Student: Which surface of the target does this minibinder cover?

Tutor: It lies across several strands and their neighbouring loops on a cupin from Jiulongibacter sediminis. All structures and effects discussed here are computed predictions, not measurements.

Student: The target sequence is: MKNLNEIQFDSEKPSVNIIEKTDKSNYLAIGLLNKQVLTKHKTSFKTILTVLKGKILFKIGLKKIELKSLQVFEIPINEEHEVIGLDSENIFILFQEKQ

The starting binder, our first template, is: QEKNNKKKLYTIEEIKEEFELYSDVAGMTDEEFDEVFNEFLKLFKYFYGGFDEEEGYVLSSYDVYSMLDYTFAYVDGEEEAKEKFKKLIERIKQ

Co-folded model of the target and the binder:
Amino acid sequence: MKNLNEIQFDSEKPSVNIIEKTDKSNYLAIGLLNKQVLTKHKTSFKTILTVLKGKILFKIGLKKIELKSLQVFEIPINEEHEVIGLDSENIFILFQEKQ
Amino acid sequence: QEKNNKKKLYTIEEIKEEFELYSDVAGMTDEEFDEVFNEFLKLFKYFYGGFDEEEGYVLSSYDVYSMLDYTFAYVDGEEEAKEKFKKLIERIKQ
Repeated sequence: MKNLNEIQFDSEKPSVNIIEKTDKSNYLAIGLLNKQVLTKHKTSFKTILTVLKGKILFKIGLKKIELKSLQVFEIPINEEHEVIGLDSENIFILFQEKQ
Repeated sequence: QEKNNKKKLYTIEEIKEEFELYSDVAGMTDEEFDEVFNEFLKLFKYFYGGFDEEEGYVLSSYDVYSMLDYTFAYVDGEEEAKEKFKKLIERIKQ
């Protein structure tokens, strides 16, 4: 059993934890402290974001969307986005379909 | 956040391992990762001014993450990221 509540936050960078990685999918947990930014990027992989703890700001195009615990968001493919931690400690998971 | 930087020796391979982790977060293909990391090697060699595969570089994890952030942006076409990379290297070497 893995307890995502035991994720170690890092003051110098977003914390990244691999839950599972296969040839067909990535399942990742991300920890952000307040104001930490997950670098802006885009992907062709269909990605589902789920907030487990705290609140994040999801920036995509001209939109800014606040997502809090238990909210789920599908990230549009090939659209640049970035994620900013809004609470003191924030945890979200990403599920990415590679094919 | 360049404050509270705990520095250690990073080999190029240790830097590559960090790039691999965040390329997974970004959802890169293997080919996209290869392009990004090759571009990092060019930028690092050019601005750091000494490249020895067997020696470590005294860096914090903040430095490594910043270098990958700027490299990702530069490969995506954000030309200003190259100047940010240069300034980061200048601060690292002070």

What does Asn4Tyr + Gly27Leu do to the binder?

Tutor: Both sit in loops: Asn4 grazes target Glu12, and the Gly27 backbone hydrogen-bonds to target Thr43. Predicted binding is greatly reduced, with no reliable pose. Leucine may crowd the loop, but the two effects cannot be separated.

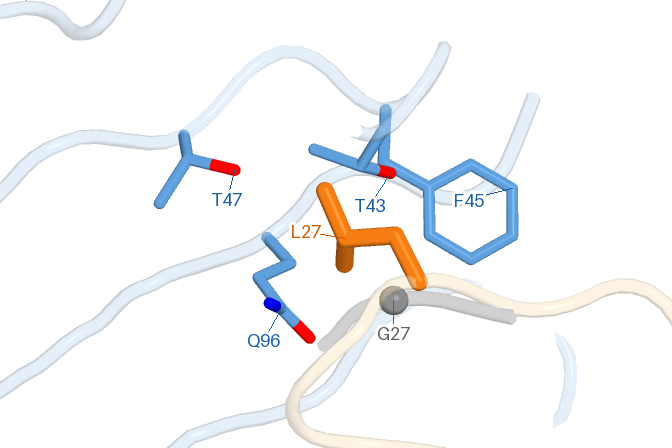
Gly27Leu laid onto the earlier pose, old residue gray and new orange, with target Thr43, Phe45, Thr47 and Gln96 blue. Only one of the repeated predictions is pictured each time, with dashes for its possible hydrogen bonds; the text goes by what most predictions agree on, which may be fewer bonds.

Student: What about Ser61Gln + Asp76Glu, in helix 3?

Tutor: Ser61 hydrogen-bonds to target Glu12 and touches target Lys13, while Asp76 lies near the like-charged target Glu80. This mutant ranks far worse and cannot be placed confidently. Bulk at 61 or repulsion at 76 could be responsible.

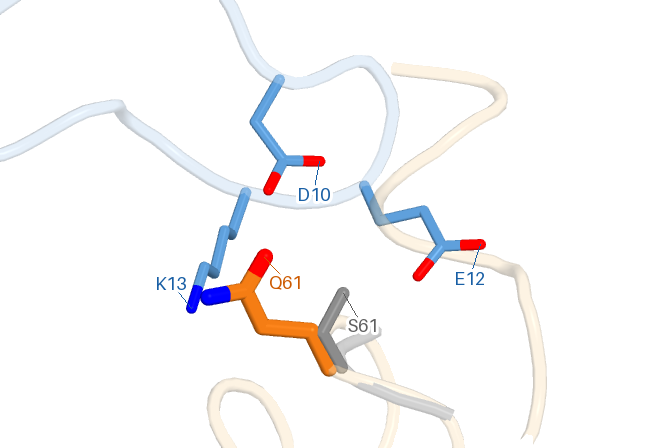
Ser61Gln laid onto the earlier pose, near target Asp10, Glu12 and Lys13.

Student: And Ala26Phe + Tyr62Arg?

Tutor: Ala26, in helix 1, touches target His41, and Tyr62, in helix 3, rests against target Glu12. Predicted binding is improved, making this the template. Phe26 reaches target Leu38, Thr39 and His41, and its backbone bonds to target Thr43. Arg62 forms a salt bridge with target Glu12. Fuller packing and complementary charge may both help.

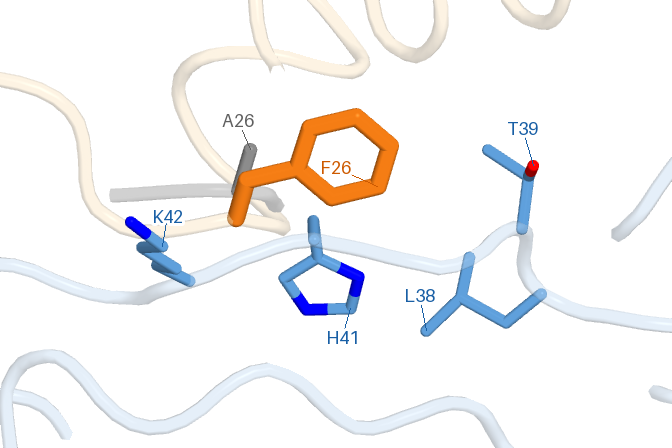
Ala26Phe beside target Leu38, Thr39, His41 and Lys42.

Student: How does Asp76Tyr fare?

Tutor: It removes the acid near target Glu80, and the predicted effect is negative. Tyr76 contacts target His41, Lys42 and Glu80, but binder residues 24, 26 and 27 lose backbone hydrogen bonds. The ring may gain its contacts by displacing that stretch.

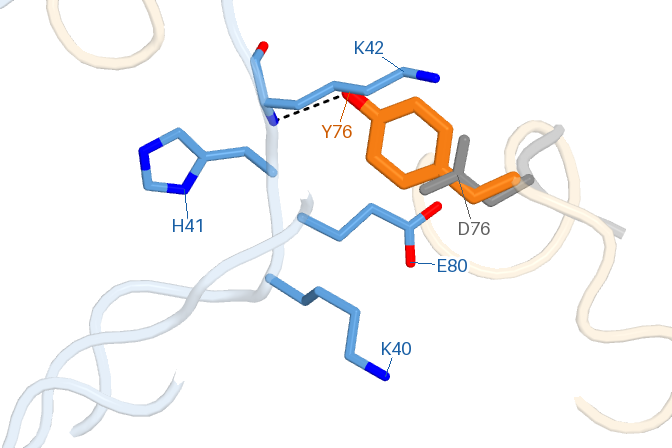
Asp76Tyr with target Lys40, His41, Lys42 and Glu80.

Student: What happens with Leu21Met + Tyr22Trp, in helix 1?

Tutor: Leu21 covers target Val16 and Ile18; Tyr22 touches that valine and hydrogen-bonds to the backbone of target Pro14. The pair scores below the template. Met21 misses the isoleucine, and Trp22 adds packing but lacks the hydrogen bond. Either loss could matter.

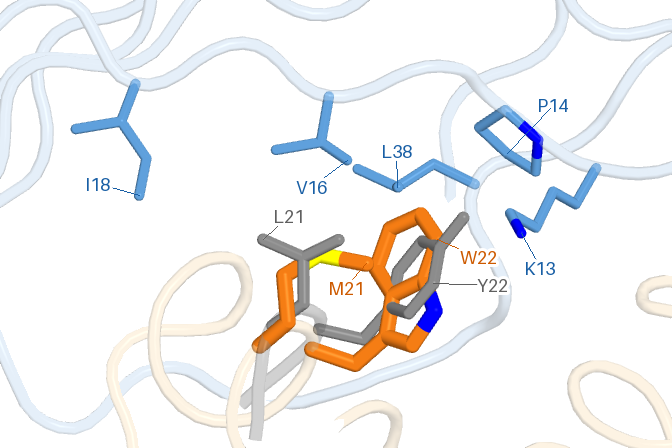
Leu21Met + Tyr22Trp near target Pro14, Val16, Ile18 and Leu38.

Student: And Asp24His + Ser61Thr?

Tutor: Asp24, in helix 1, makes a salt bridge with target Lys21, and Ser61 touches target Lys13. The calculation strongly disfavors this mutant. His24 contacts target Lys21 and Leu28 without the bridge, Thr61 makes only glancing contact, and backbone bonds to target Thr43 and Ser44 disappear. Lost charge pairing is one plausible cause.

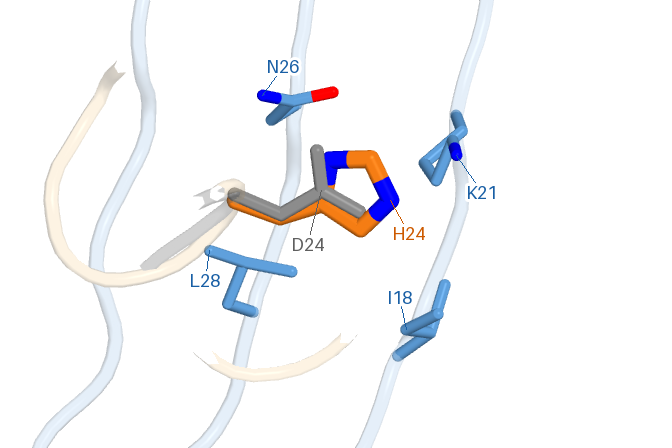
Asp24His among target Ile18, Lys21, Asn26 and Leu28.

Student: What does Lys3Asn + Tyr22Leu give?

Tutor: Lys3, in a loop, only brushes target Glu12, whereas Tyr22 engages target Pro14 and Val16. Predicted binding is reduced. Asn3 has no lasting contact, and Leu22 hardly reaches the valine. As with tryptophan, the tyrosine hydroxyl is gone, which suggests its hydrogen bond is useful.

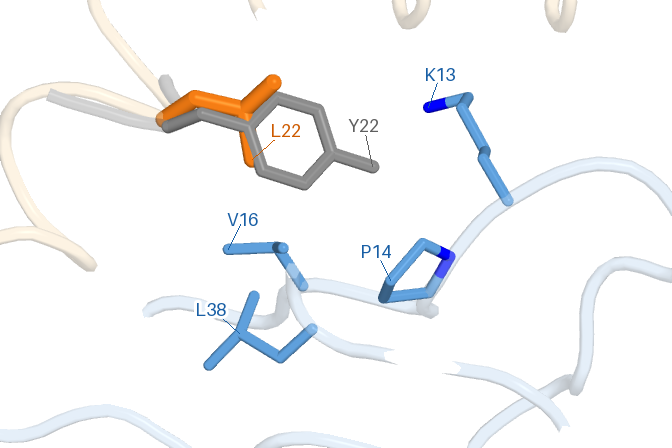
Tyr22Leu with target Lys13, Pro14, Val16 and Leu38.

Student: How about Asp24Asn + Val25Ile?

Tutor: Asp24 pairs with target Lys21, and Val25 nestles against target Val16, Ile30 and Leu38. The mutant ranks worse. Asn24 trades the salt bridge for a hydrogen bond, Ile25 additionally reaches target His41, and binder Phe26 loses some packing. Neutralizing 24 or crowding at 25 might explain it.

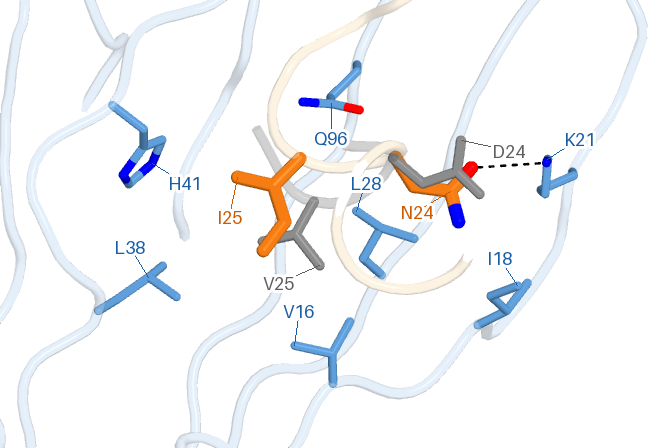
Asp24Asn + Val25Ile near target Val16, Lys21, Leu28, Leu38 and His41.

Student: And Ser61Gly + Asp76Asn?

Tutor: Ser61 leans on target Lys13, and Asp76 sits near target Glu80. The calculation favors this pair, which is carried forward. The Gly61 backbone bonds to target Glu12, while Asn76 skims target Lys42 and Glu80. A closer backbone approach, relief of repulsion, or both may contribute.

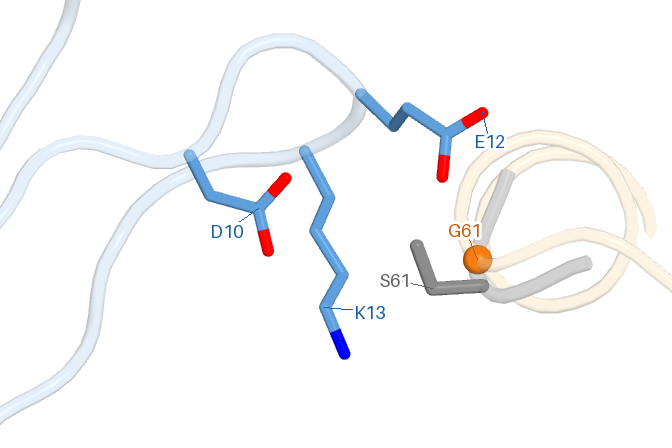
Ser61Gly beside target Asp10, Glu12 and Lys13.

Student: What is the effect of Glu32Asp?

Tutor: Glu32, in helix 2, hydrogen-bonds to target Ser44. The predicted effect is negative. Asp32 holds no stable contact, and binder Leu21 and Val25 lose some of theirs. The charge is the same, so the shorter reach probably matters.

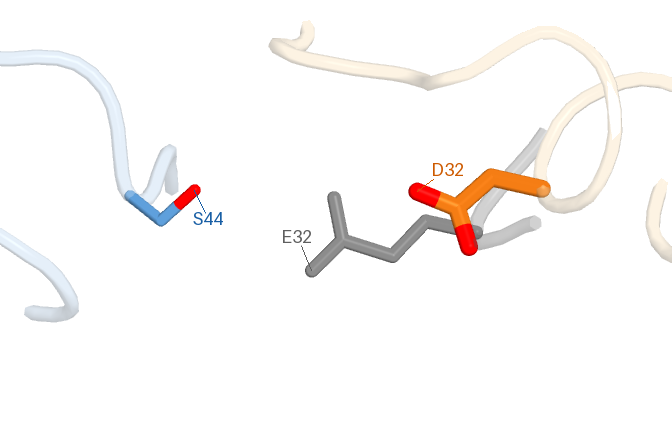
Glu32Asp with target Ser44.

Student: And Phe26Tyr + Met28Phe?

Tutor: Phe26 lies against target Leu38, Thr39 and His41, while Met28, in a loop, grazes target Phe45. This scores below the template. Tyr26 hydrogen-bonds to the threonine but loses its backbone bond to target Thr43, and Phe28 stays peripheral. The hydroxyl may shift the ring, though Phe28 could share the blame.

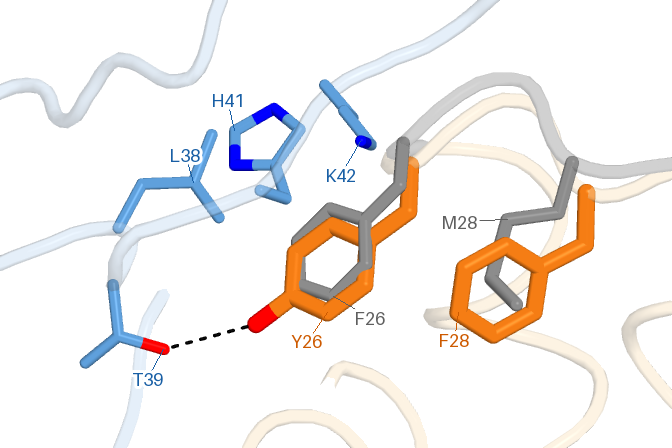
Phe26Tyr + Met28Phe with target Leu38, Thr39, His41 and Lys42.

Student: How does Val25Ala compare?

Tutor: Val25 contacts target Val16, Ile30 and Leu38, and its backbone bonds to target Gln96. The mutant ranks better and becomes the template. Ala25 keeps only the target Val16 contact and the backbone bond, so contacts do not explain the gain. Alanine may suit the helix better than branched valine or isoleucine.

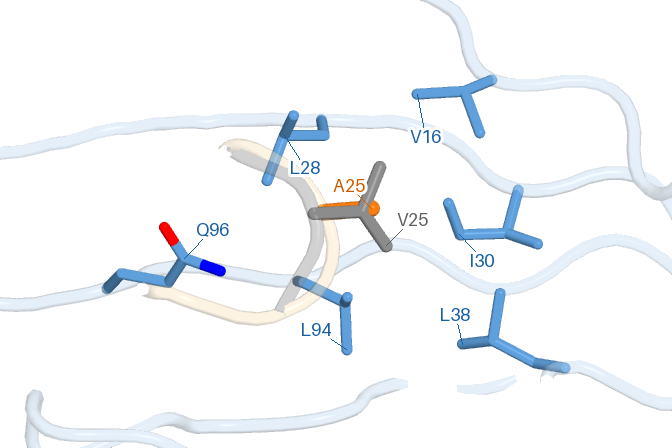
Val25Ala facing target Val16, Ile30, Leu38 and Gln96.

Student: What about Leu21Tyr + Glu32Gln?

Tutor: Leu21 spans target Val16 and Ile18, and Glu32 bonds to target Ser44. Predicted binding is sharply reduced. Tyr21 bonds to the valine's backbone but leaves the isoleucine, Gln32 disengages, and binder residues 26, 27 and 61 lose backbone bonds. Either substitution might unsettle the fit.

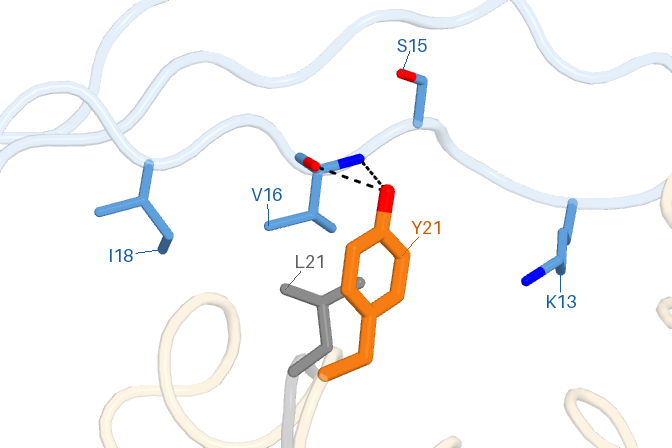
Leu21Tyr near target Lys13, Ser15, Val16 and Ile18.

Student: And Gly27Ile?

Tutor: The Gly27 backbone bonds to target Thr43 and Ser44. This mutant scores far below the template. Ile27 touches target Phe45 and Gln96, but both bonds vanish, as do those from the backbones of binder Asp24 and Phe26. Together with the leucine mutant, this suggests the loop needs glycine's small size or flexibility.

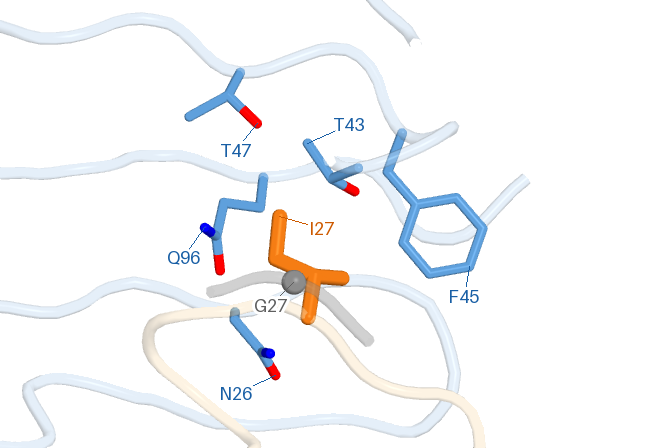
Gly27Ile among target Thr43, Phe45, Thr47 and Gln96.

Student: What does Asn5Glu + Met28Leu do?

Tutor: Asn5, in a loop, has no persistent contact, and Met28 brushes target Phe45. Predicted binding is essentially unchanged, so the template stays. Glu5 grazes target Glu12, and Leu28 target Lys42 and Phe45, probably too lightly to matter.

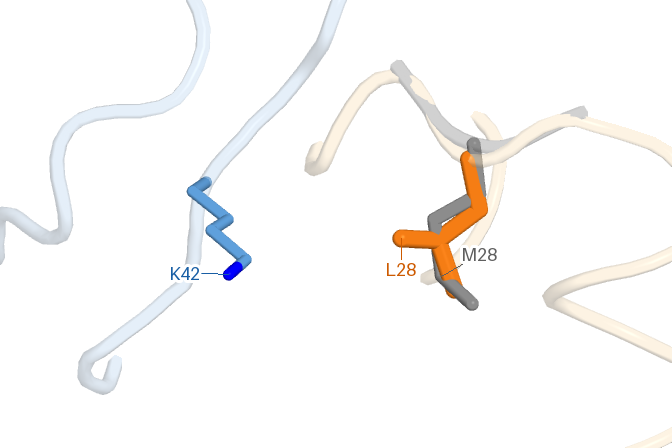
Met28Leu near target Lys42.

Student: And Asn5Glu + Lys8Arg?

Tutor: Neither Asn5 nor Lys8, in the binder's first strand, holds onto the target. The mutant ranks about level and is not kept. Glu5 skims target Glu12, while Arg8 preserves the charge and finds no steady partner on the target.

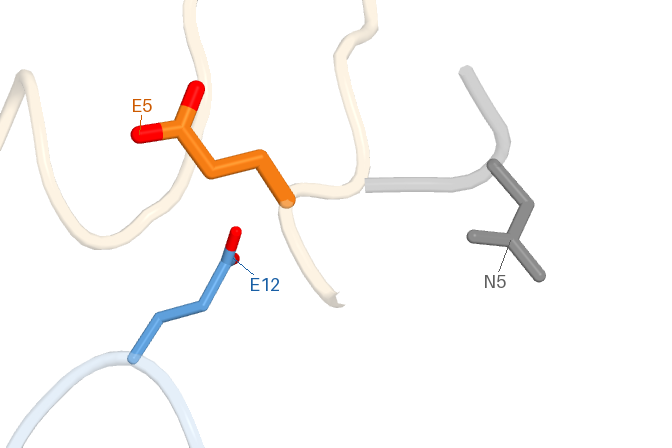
Asn5Glu near target Glu12, with the old binder laid onto the new pose.

Student: What about Asn5Glu alone?

Tutor: Asn5 again starts without a stable contact. The predicted effect is neutral, leaving the template in place. Glu5 only brushes target Glu12, and the result implies that Met28Leu and Lys8Arg also matter little.

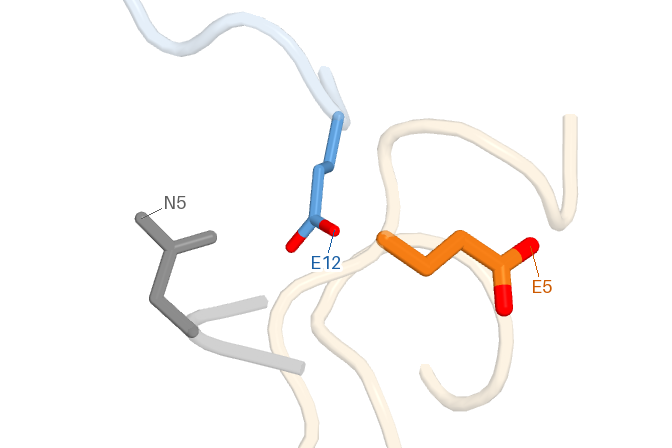
Asn5Glu alone beside target Glu12, with the old binder laid onto the new pose.

Student: Which design is best overall?

Tutor: The one carrying Val25Ala + Ala26Phe + Ser61Gly + Tyr62Arg + Asp76Asn, which ranks far better than the start and has a confidently predicted interface. Its sequence is: QEKNNKKKLYTIEEIKEEFELYSDAFGMTDEEFDEVFNEFLKLFKYFYGGFDEEEGYVLSGRDVYSMLDYTFAYVNGEEEAKEKFKKLIERIKQ

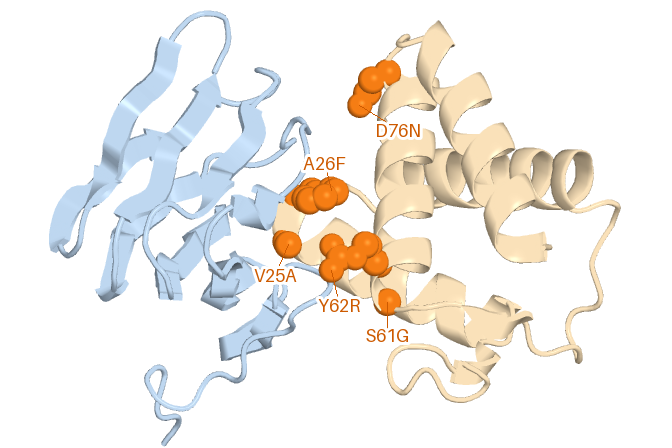
The final complex, target pale blue and binder pale orange, with side chains that differ from the start as orange spheres.

Student: So what does this target want from a binder?

Tutor: The predictions favor a close fit of binder residues 24 to 27, whose backbone bonds to target Gln96, Thr43 and Ser44. That means an acid at 24 for target Lys21, a small alanine at 25, phenylalanine at 26 and glycine at 27. They also favor leucine at 21 over target Val16 and Ile18, tyrosine at 22, glutamate's reach at 32, and glycine at 61 with arginine at 62 beside target Glu12. The preferences at 25, 27 and 32 rest on single substitutions; the others come from pairs and are less certain.

Binder Glu18 and Glu78 add salt bridges to target Lys13 and Lys40, and binder Tyr65 and Asp69 hold target Thr39, though these four are untested. The calculations argue against bulk at 27, shortening at 32 and tyrosine at 76, where the best design has a neutral asparagine. More tentatively, they disfavor enlarging 61 or removing the charge at 24. Extra side-chain contact is generally disfavored when it costs those backbone hydrogen bonds.